# Reshaping a nanobody against a bacterial stress-response barrel protein

The surface this nanobody covers is mostly helical, a stretch where acidic side chains lie beside small alanines, a histidine and a proline. It belongs to a bacterial stress-response A/B barrel domain-containing protein. Every structure and binding outcome described here is a computational prediction rather than a measurement.

Target sequence: MIKHLVLFQFKEPKLKALDEAAAQLKALLGVVPSLRSMEVGVDFVKSERSMDLSLIATFDDEAGLEAYIHHPAHQEVATFIKAHALLSKACDYQF

Starting nanobody: EVQLVESGGGLVQPGGSLRLSCAASGRTSSIYSVGWFRQAPGQEREFVALILLSNGATDYSDSAKGRFTISRDNAKNTVYLQMNSLKPEDTGVYFCAARERDSDDLSYWGQGTQVTVSS

Predicted starting complex, target first:
């Protein structure tokens, strides 16, 4: 299986945008066929080394992860996040 | 940049076949994957199939499995969608789209090619 972890940092003002991004990401479960699980969290430590929001998603294989990225529902969420994010970093691994 | 051009659409009878082409030009070495999508009037765009260009791994929607085959010719910078056993519900505009390795979304889209399946 594949784990897809992404960390985001958002532009200010960000509280509403983080809540909306989290809701949109969670809503992808059951909509994107290849998406096996989705966990989304908003950071609470808020230190200099903290990111603002994380997702952890799982897929059966790399093609399933790619299908998620290509999926129109995901593309709508990605457009929203891109408008609000300063940066993102990803880690994709087998487990 | 990258440009994508679809071709091969047309009118076909139910049970017929079409092969769509997605020709890429420009800075094509940055492309990681190519997907096919379709959209009927009044419907949301739906995923059909994808291929990873590095290793040829593929994924298909439930409606495409067993009838459609995605393939590539890296020398021609072209991705194909072979569509067999076509049904009226396959009617729509077919788009190809490409993702770059360092992007988290689809960076490039073609203009689309019409596929019509009717008697």
């Amino acid at each position: 299986m594949i784990k897809h972890l992404v960390l985001f940092q958002f532009k200010e003002p960000k509280l509403k945008a983080l809540d909306e991004a989290a809701a949109q990401l969670k809503a992808l479960l059951g909509v994107v066929p290849s998406l096996r699980s989705m966990e989304v969290g908003v950071d609470f430590v808020k230190s200099e080394r903290s990111m603002d929001l994380s997702l952890i998603a799982t897929f059966d294989d790399e093609a399933g992860l790619e299908a998620y990225i290509h999926h129109p529902a995901h593309q709508e969420v990605a457009t929203f996040i891109k408008a609000h994010a300063l940066l993102s970093k990803a880690c994709d691994y087998q487990f | 940049e990258v440009q994508l051009v679809e071709s091969g659409g047309g009118l076909v009878q139910p049970g017929g076949s079409l092969r769509l082409s997605c020709a890429a030009s420009g800075r094509t070495s940055s492309i990681y994957s190519v997907g096919w999508f379709r959209q009927a009037p009044g419907q949301e765009r739906e995923f059909v199939a994808l291929i990873l260009l590095s290793n040829g791994a593929t994924d298909y929607s439930d409606s495409a499995k067993g009838r459609f085959t995605i393939s590539r010719d890296n020398a021609k910078n072209t991705v194909y969608l072979q569509m067999n056993s076509l049904k009226p519900e396959d009617t729509g505009v077919y788009f190809c789209a490409a993702r770059e390795r360092d992007s988290d979304d689809l960076s490039y889209w073609g203009q689309g090619t019409q596929v019509t399946v009717s008697s």

Residues are numbered sequentially along each chain, without an antibody numbering scheme. At the outset, all three of the binder's recognition loops (CDR1, CDR2 and CDR3) meet the target, as do the framework residues Phe37, Arg45 and Phe47. Each step alters the current lead, the best design so far, and is judged against it.

## Step 1: L52K

The binder's Leu52, in CDR2, rests against target Glu62, Ala63 and Glu66. The L52K variant's affinity is estimated to be close to that of the current lead, which stays in place.

Lysine forms a salt bridge with target Glu62, but the pose shifts. The binder's framework gains contacts while its Tyr32 loses hold of both glutamates, so gains and losses may cancel.

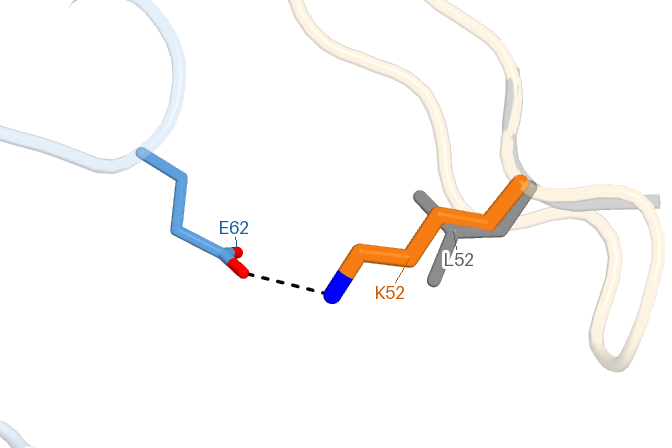
L52K near target Glu62, with the old binder laid onto the new pose, the old side chain gray, the new one orange and target residues blue. Each close-up shows one of several predicted models, with close polar atoms joined by dashes; the description keeps to bonds found in a majority of the models.

## Step 2: D105Y

In CDR3, Asp105 forms a salt bridge with target Lys82. In simulations of the complex, the D105Y variant is predicted to bind more favorably, and it becomes the current lead.

Tyrosine lies against target Thr79, and the backbone of binder Asp104 gains a hydrogen bond to target Gln75. Exposed salt bridges often contribute little because water competes for both charges, so covering the helix with a ring may be worth more.

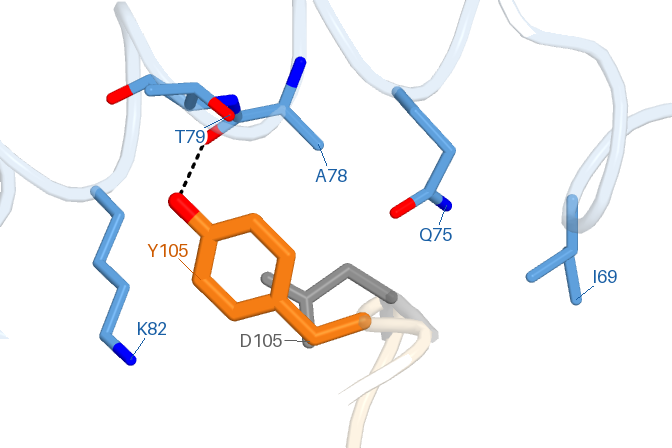
D105Y with target Gln75, Thr79 and Lys82.

## Step 3: S33R

Ser33, in CDR1, hydrogen-bonds to target Glu66 and His70. On a first computed look, S33R seems to hurt binding badly, and it is dropped.

The variant yields no reliable binding arrangement. Arginine could in principle pair with glutamate, but it probably cannot fit where serine sits so close to the helix.

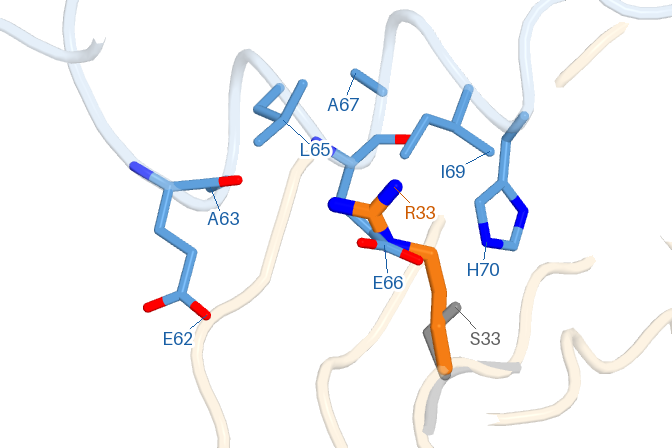
The S33R variant laid onto the earlier design's pose, near target Glu66 and His70.

## Step 4: L52I

The binder's Leu52 now leans on target Glu62 and Glu66. With L52I, affinity is estimated to be higher than that of the current lead, and the substitution is kept.

Isoleucine touches the same glutamates, while binder Asp59 regains a contact with target Ala63. Branching nearer the backbone may seat CDR2 better, though the contacts alone say little about why.

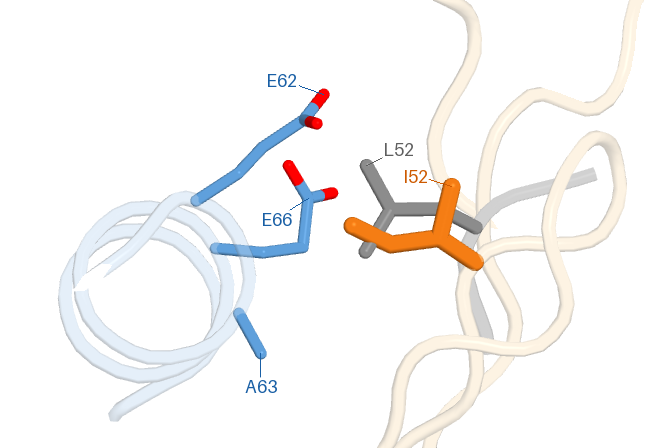
L52I with target Glu62, Ala63 and Glu66.

## Step 5: Y105F

Tyr105 of the current lead only grazes target Gln75 and Thr79. Once modelled, the Y105F variant is expected to bind about as favorably as the lead, so tyrosine stays.

Phenylalanine settles against target Ala78, Thr79 and Lys82. The tie suggests that the hydroxyl is dispensable and that either ring serves.

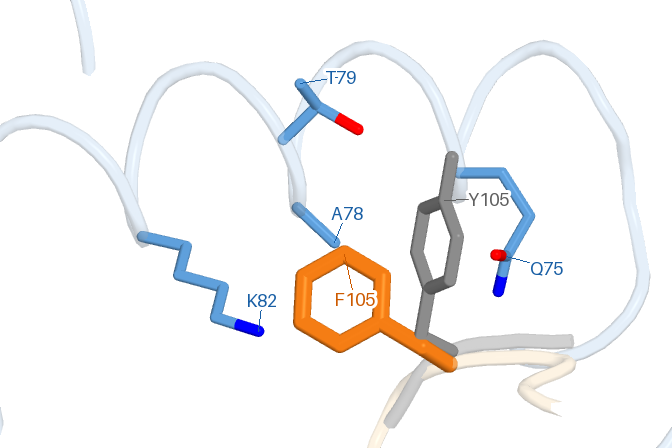
Y105F with target Gln75, Ala78, Thr79 and Lys82.

## Step 6: L50N

Leu50, in CDR2, lies across target Glu66, Ala67 and His70. The prediction for L50N points to much weaker binding, and leucine is retained.

The complex can no longer be modelled with confidence. Asparagine is similar in size but polar, and it probably incurs a cost in shedding water without replacing leucine's nonpolar contact at the center of the interface.

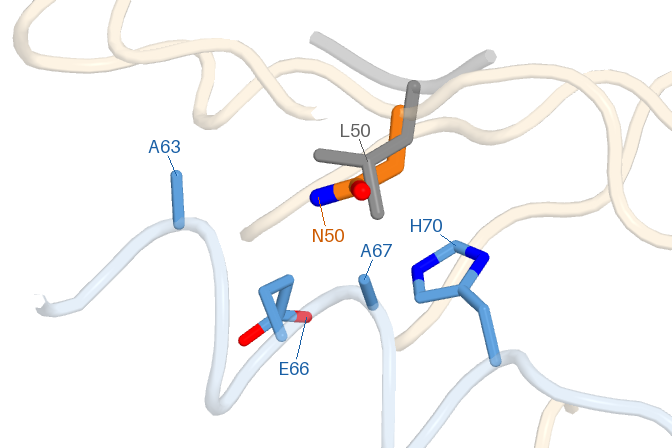
L50N with target Glu66, Ala67 and His70.

## Step 7: R99F

Arg99, in CDR3, makes a salt bridge with target Glu66 and touches target Ile69. The R99F variant's estimated affinity exceeds that of the current lead, which it replaces.

Phenylalanine rests on target His70, and binder Arg101 gains a salt bridge to target Glu62. Binder Ser33 loses its hydrogen bond to that histidine. Ring-to-ring contact, together with the relocated charge pair, plausibly outweighs the losses.

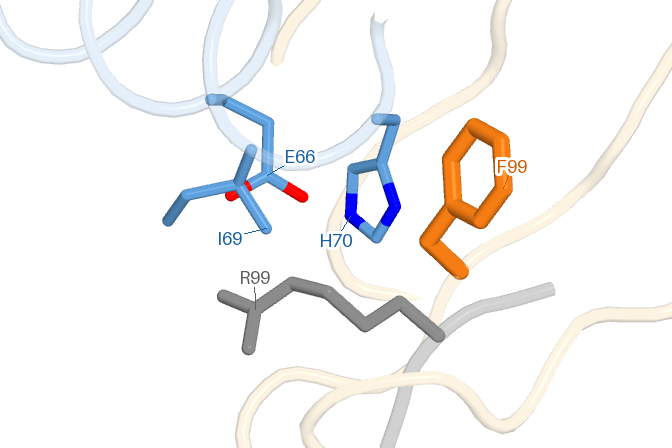
R99F with target Glu66, Ile69 and His70.

## Step 8: D104Y

Asp104, also in CDR3, just brushes target Ile69 and His70. The simulated D104Y variant is predicted to bind about as well as the current lead and is not adopted.

Tyrosine reaches target Ile69 and His74. The contacts do not explain why this added packing brings no clear predicted gain.

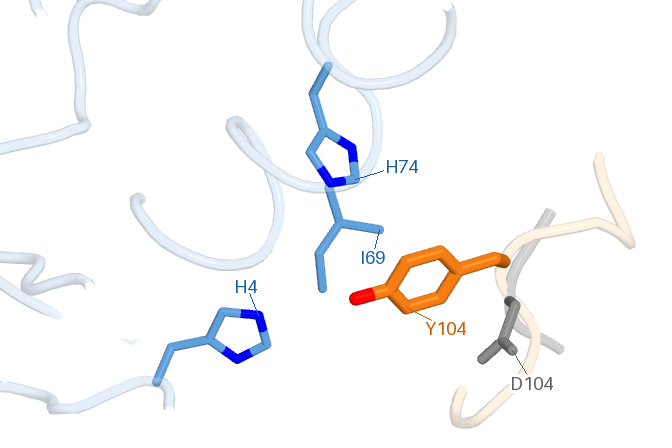
D104Y with target His4, Ile69 and His74.

## Step 9: I52Y

The binder's Ile52 sits against target Glu62 and Ala63. By computation, I52Y appears to damage binding severely, so isoleucine stays.

No dependable placement emerges for the variant. Leucine, isoleucine and flexible lysine are all accommodated here, which suggests that a broad, rigid ring is the problem.

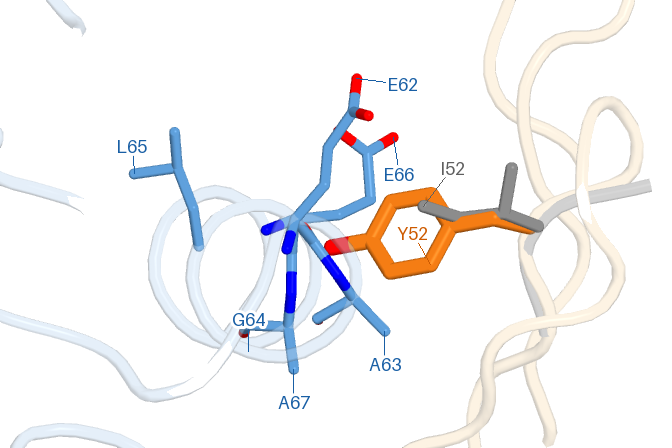
The I52Y variant laid onto the earlier design's pose, near target Glu62, Ala63 and Glu66.

## Step 10: D59Y

Asp59, in CDR2, covers target Ala63, Gly64 and Ala67. The D59Y variant's affinity is estimated to be far below that of the current lead, and it is set aside.

Tyrosine keeps those contacts and also reaches the target loop at Pro33 and Ser34, hydrogen-bonding to its backbone. These additions do not account for the result, although a large ring may be awkward against so flat a patch.

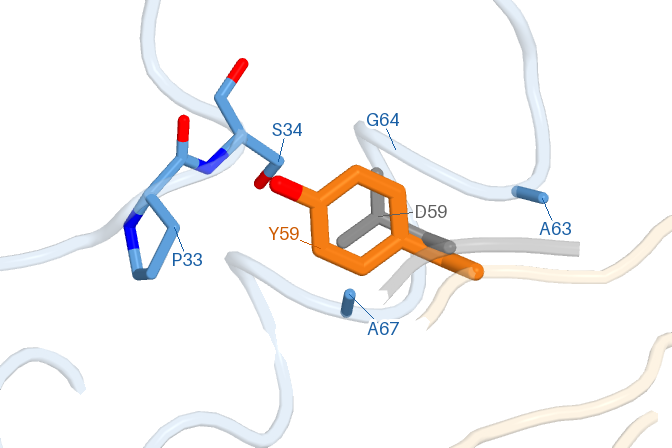
D59Y with target Pro33, Ser34, Ala63, Gly64 and Ala67.

## Step 11: S33Q

The binder's Ser33 now touches and hydrogen-bonds to target Glu66. In simulations, the S33Q variant is predicted to bind far less favorably than the current lead, and it is discarded.

Its position on the target is uncertain. Glutamine can donate hydrogen bonds, but like arginine it is probably too long for this space.

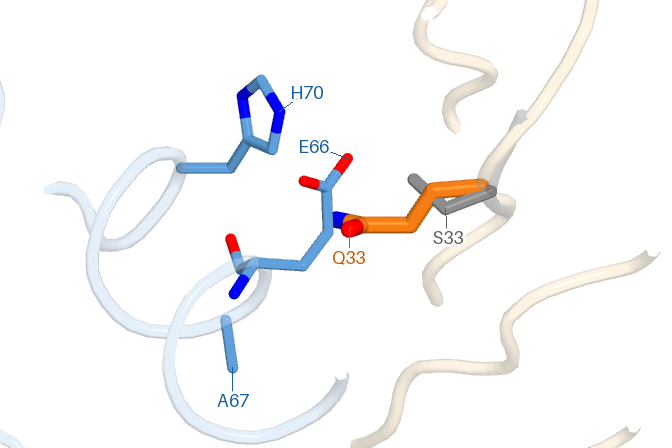
The S33Q variant laid onto the earlier design's pose, near target Glu66, Ala67 and His70.

## Step 12: S33G

S33G removes the binder side chain that hydrogen-bonds to target Glu66. This is predicted to hurt binding greatly, and the lead is unchanged.

Again, no trustworthy complex emerges. Glycine cannot crowd the target, so smallness alone is insufficient. The position seems to need both serine's compact size and its hydroxyl, and glycine may also loosen the loop.

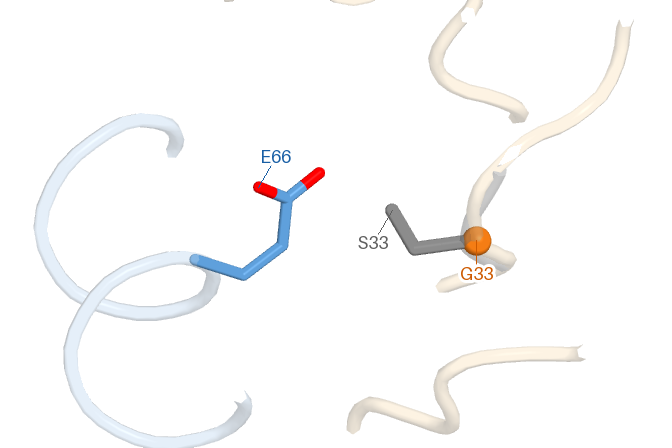
The S33G variant laid onto the earlier design's pose, near target Glu66.

## Step 13: T58A and D59N

In CDR2, Thr58 skims target Ala63, while Asp59 covers target Ala63, Gly64 and Ala67. The T58A and D59N variant has a higher estimated affinity than the current lead, and both substitutions carry forward.

Ala58 and Asn59 touch the same residues as their predecessors, and binder Phe37 gains contact with target His70. Removing a negative charge beside an acidic helix, without adding bulk, could help. Neither substitution is tested alone, so the credit cannot be assigned.

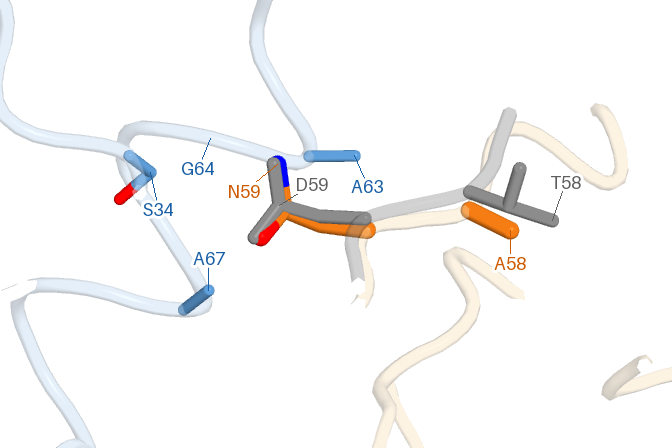
T58A and D59N with target Ser34, Ala63, Gly64 and Ala67.

## Step 14: I52Y

In the new lead, Ile52 contacts target Ala63 and Glu66. Here the simulated I52Y variant is expected to bind much less favorably, and it is rejected.

As in step 9, the binder finds no convincing position. The nearby CDR2 changes apparently make no room for a ring.

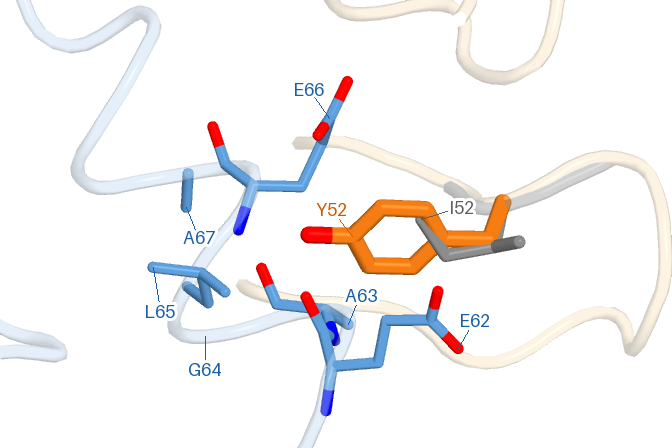
The I52Y variant laid onto the earlier design's pose, near target Glu62, Ala63 and Glu66.

## Step 15: F99M

The binder's Phe99 lies against target His70. In the models, F99M seems to weaken binding sharply, so phenylalanine stays.

The variant cannot be placed reliably. Methionine is nonpolar but offers neither phenylalanine's flat face nor arginine's salt bridge, so hydrophobicity alone seems insufficient.

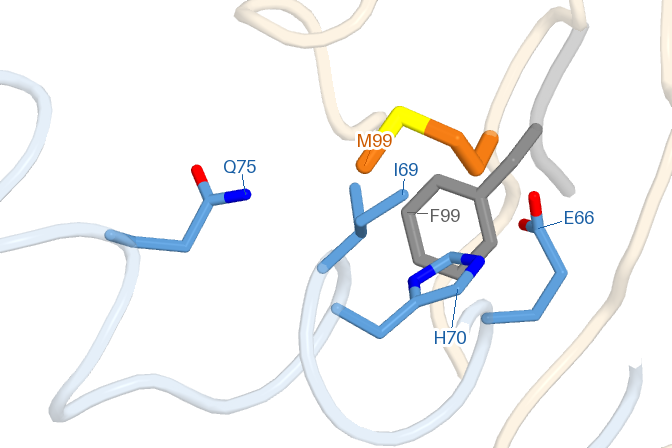
F99M with target Glu66, Ile69, His70 and Gln75.

## Step 16: Y105F

The binder's Tyr105 now makes only glancing contact with target Lys82. The Y105F variant's estimated affinity is near that of the current lead, and tyrosine is retained.

Phenylalanine meets target Ala78 and Lys82. As in step 5, the two rings look interchangeable at this edge of the interface.

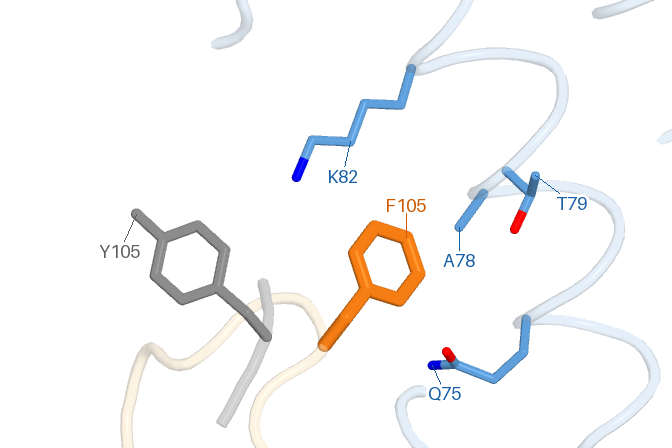
Y105F with target Ala78, Thr79 and Lys82.

## Step 17: Y32K and F99R

Tyr32, in CDR1, hydrogen-bonds to target Glu62 and leans on target Glu66, while binder Phe99 touches target His70. In simulations, the Y32K and F99R variant is predicted to bind less favorably than the current lead, and it is not kept.

Lys32 forms salt bridges with both glutamates, and Arg99 pairs with target Glu66 and touches target Ile69. These charge pairs may not repay the loss of aromatic packing, but this step cannot separate the two substitutions.

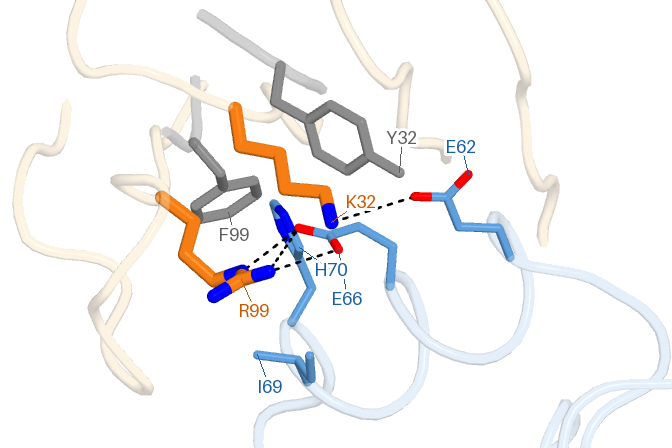
Y32K and F99R with target Glu62, Glu66, Ile69 and His70.

## Step 18: F99Y

F99Y adds a hydroxyl to the binder ring that rests on target His70. The computed effect is a large loss of binding, and the lead stands.

Tyrosine still touches the histidine, while binder Ile52 shifts from target Glu66 to Glu62. The contacts offer no clear explanation, though the hydroxyl may lack room or a partner.

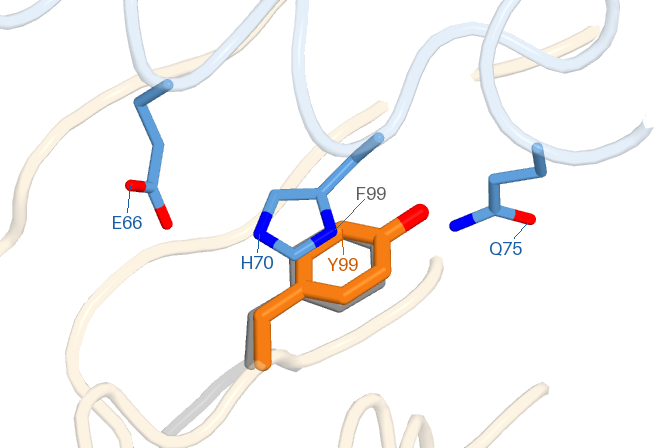
F99Y with target Glu66, His70 and Gln75.

## Step 19: F99R

F99R alone swaps the binder's ring on target His70 for the original arginine. Affinity is estimated to be lower than that of the current lead, so phenylalanine remains.

Arginine restores the salt bridge to target Glu66, but binder Ile52 and Asn59 lose contact with target Ala63 and Gly64, respectively. This supports step 7 and suggests that F99R is enough to explain the decline in step 17.

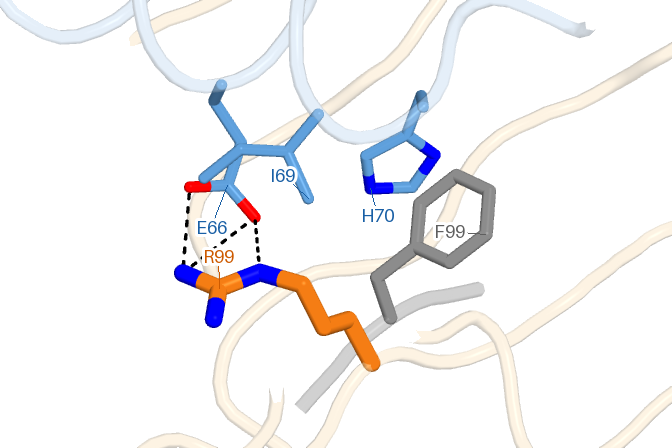
F99R with target Glu66, Ile69 and His70.

## The resulting design

The best design comes from step 13 and carries L52I, T58A, D59N, R99F and D105Y. It is predicted to bind far better than the starting nanobody, with moderate confidence in the modelled interface.

Final nanobody: EVQLVESGGGLVQPGGSLRLSCAASGRTSSIYSVGWFRQAPGQEREFVALIILSNGAANYSDSAKGRFTISRDNAKNTVYLQMNSLKPEDTGVYFCAAFERDSDYLSYWGQGTQVTVSS

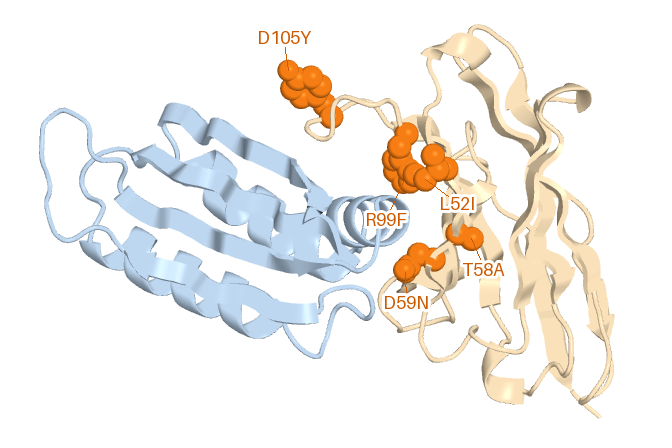
The whole final complex, with the target pale blue, the binder pale orange and the side chains that differ from the start as orange spheres.

## What this target wants from a binder

The predictions favor a close fit along the target helix from Glu62 to His70. Binder Ser33 supplies a compact hydrogen-bond donor to target Glu66, beside a nonpolar Leu50. Isoleucine is preferred at binder position 52, and phenylalanine at 99 against target His70. Binder Tyr32 and Arg101 provide polar partners for target Glu62.

Over target Ala63, Gly64 and Ala67, the models favor a small, neutral Asn59, though only as tested together with Ala58. At binder position 105, either tyrosine or phenylalanine serves.

The predictions argue against lengthening or removing the Ser33 side chain, making Leu50 polar, placing tyrosine at 52, 59 or 99, or trading Phe99 for a flexible chain. Although this surface is acidic, none of the variants that introduce a lysine or arginine improves predicted binding. Shape appears to matter more here than extra salt bridges.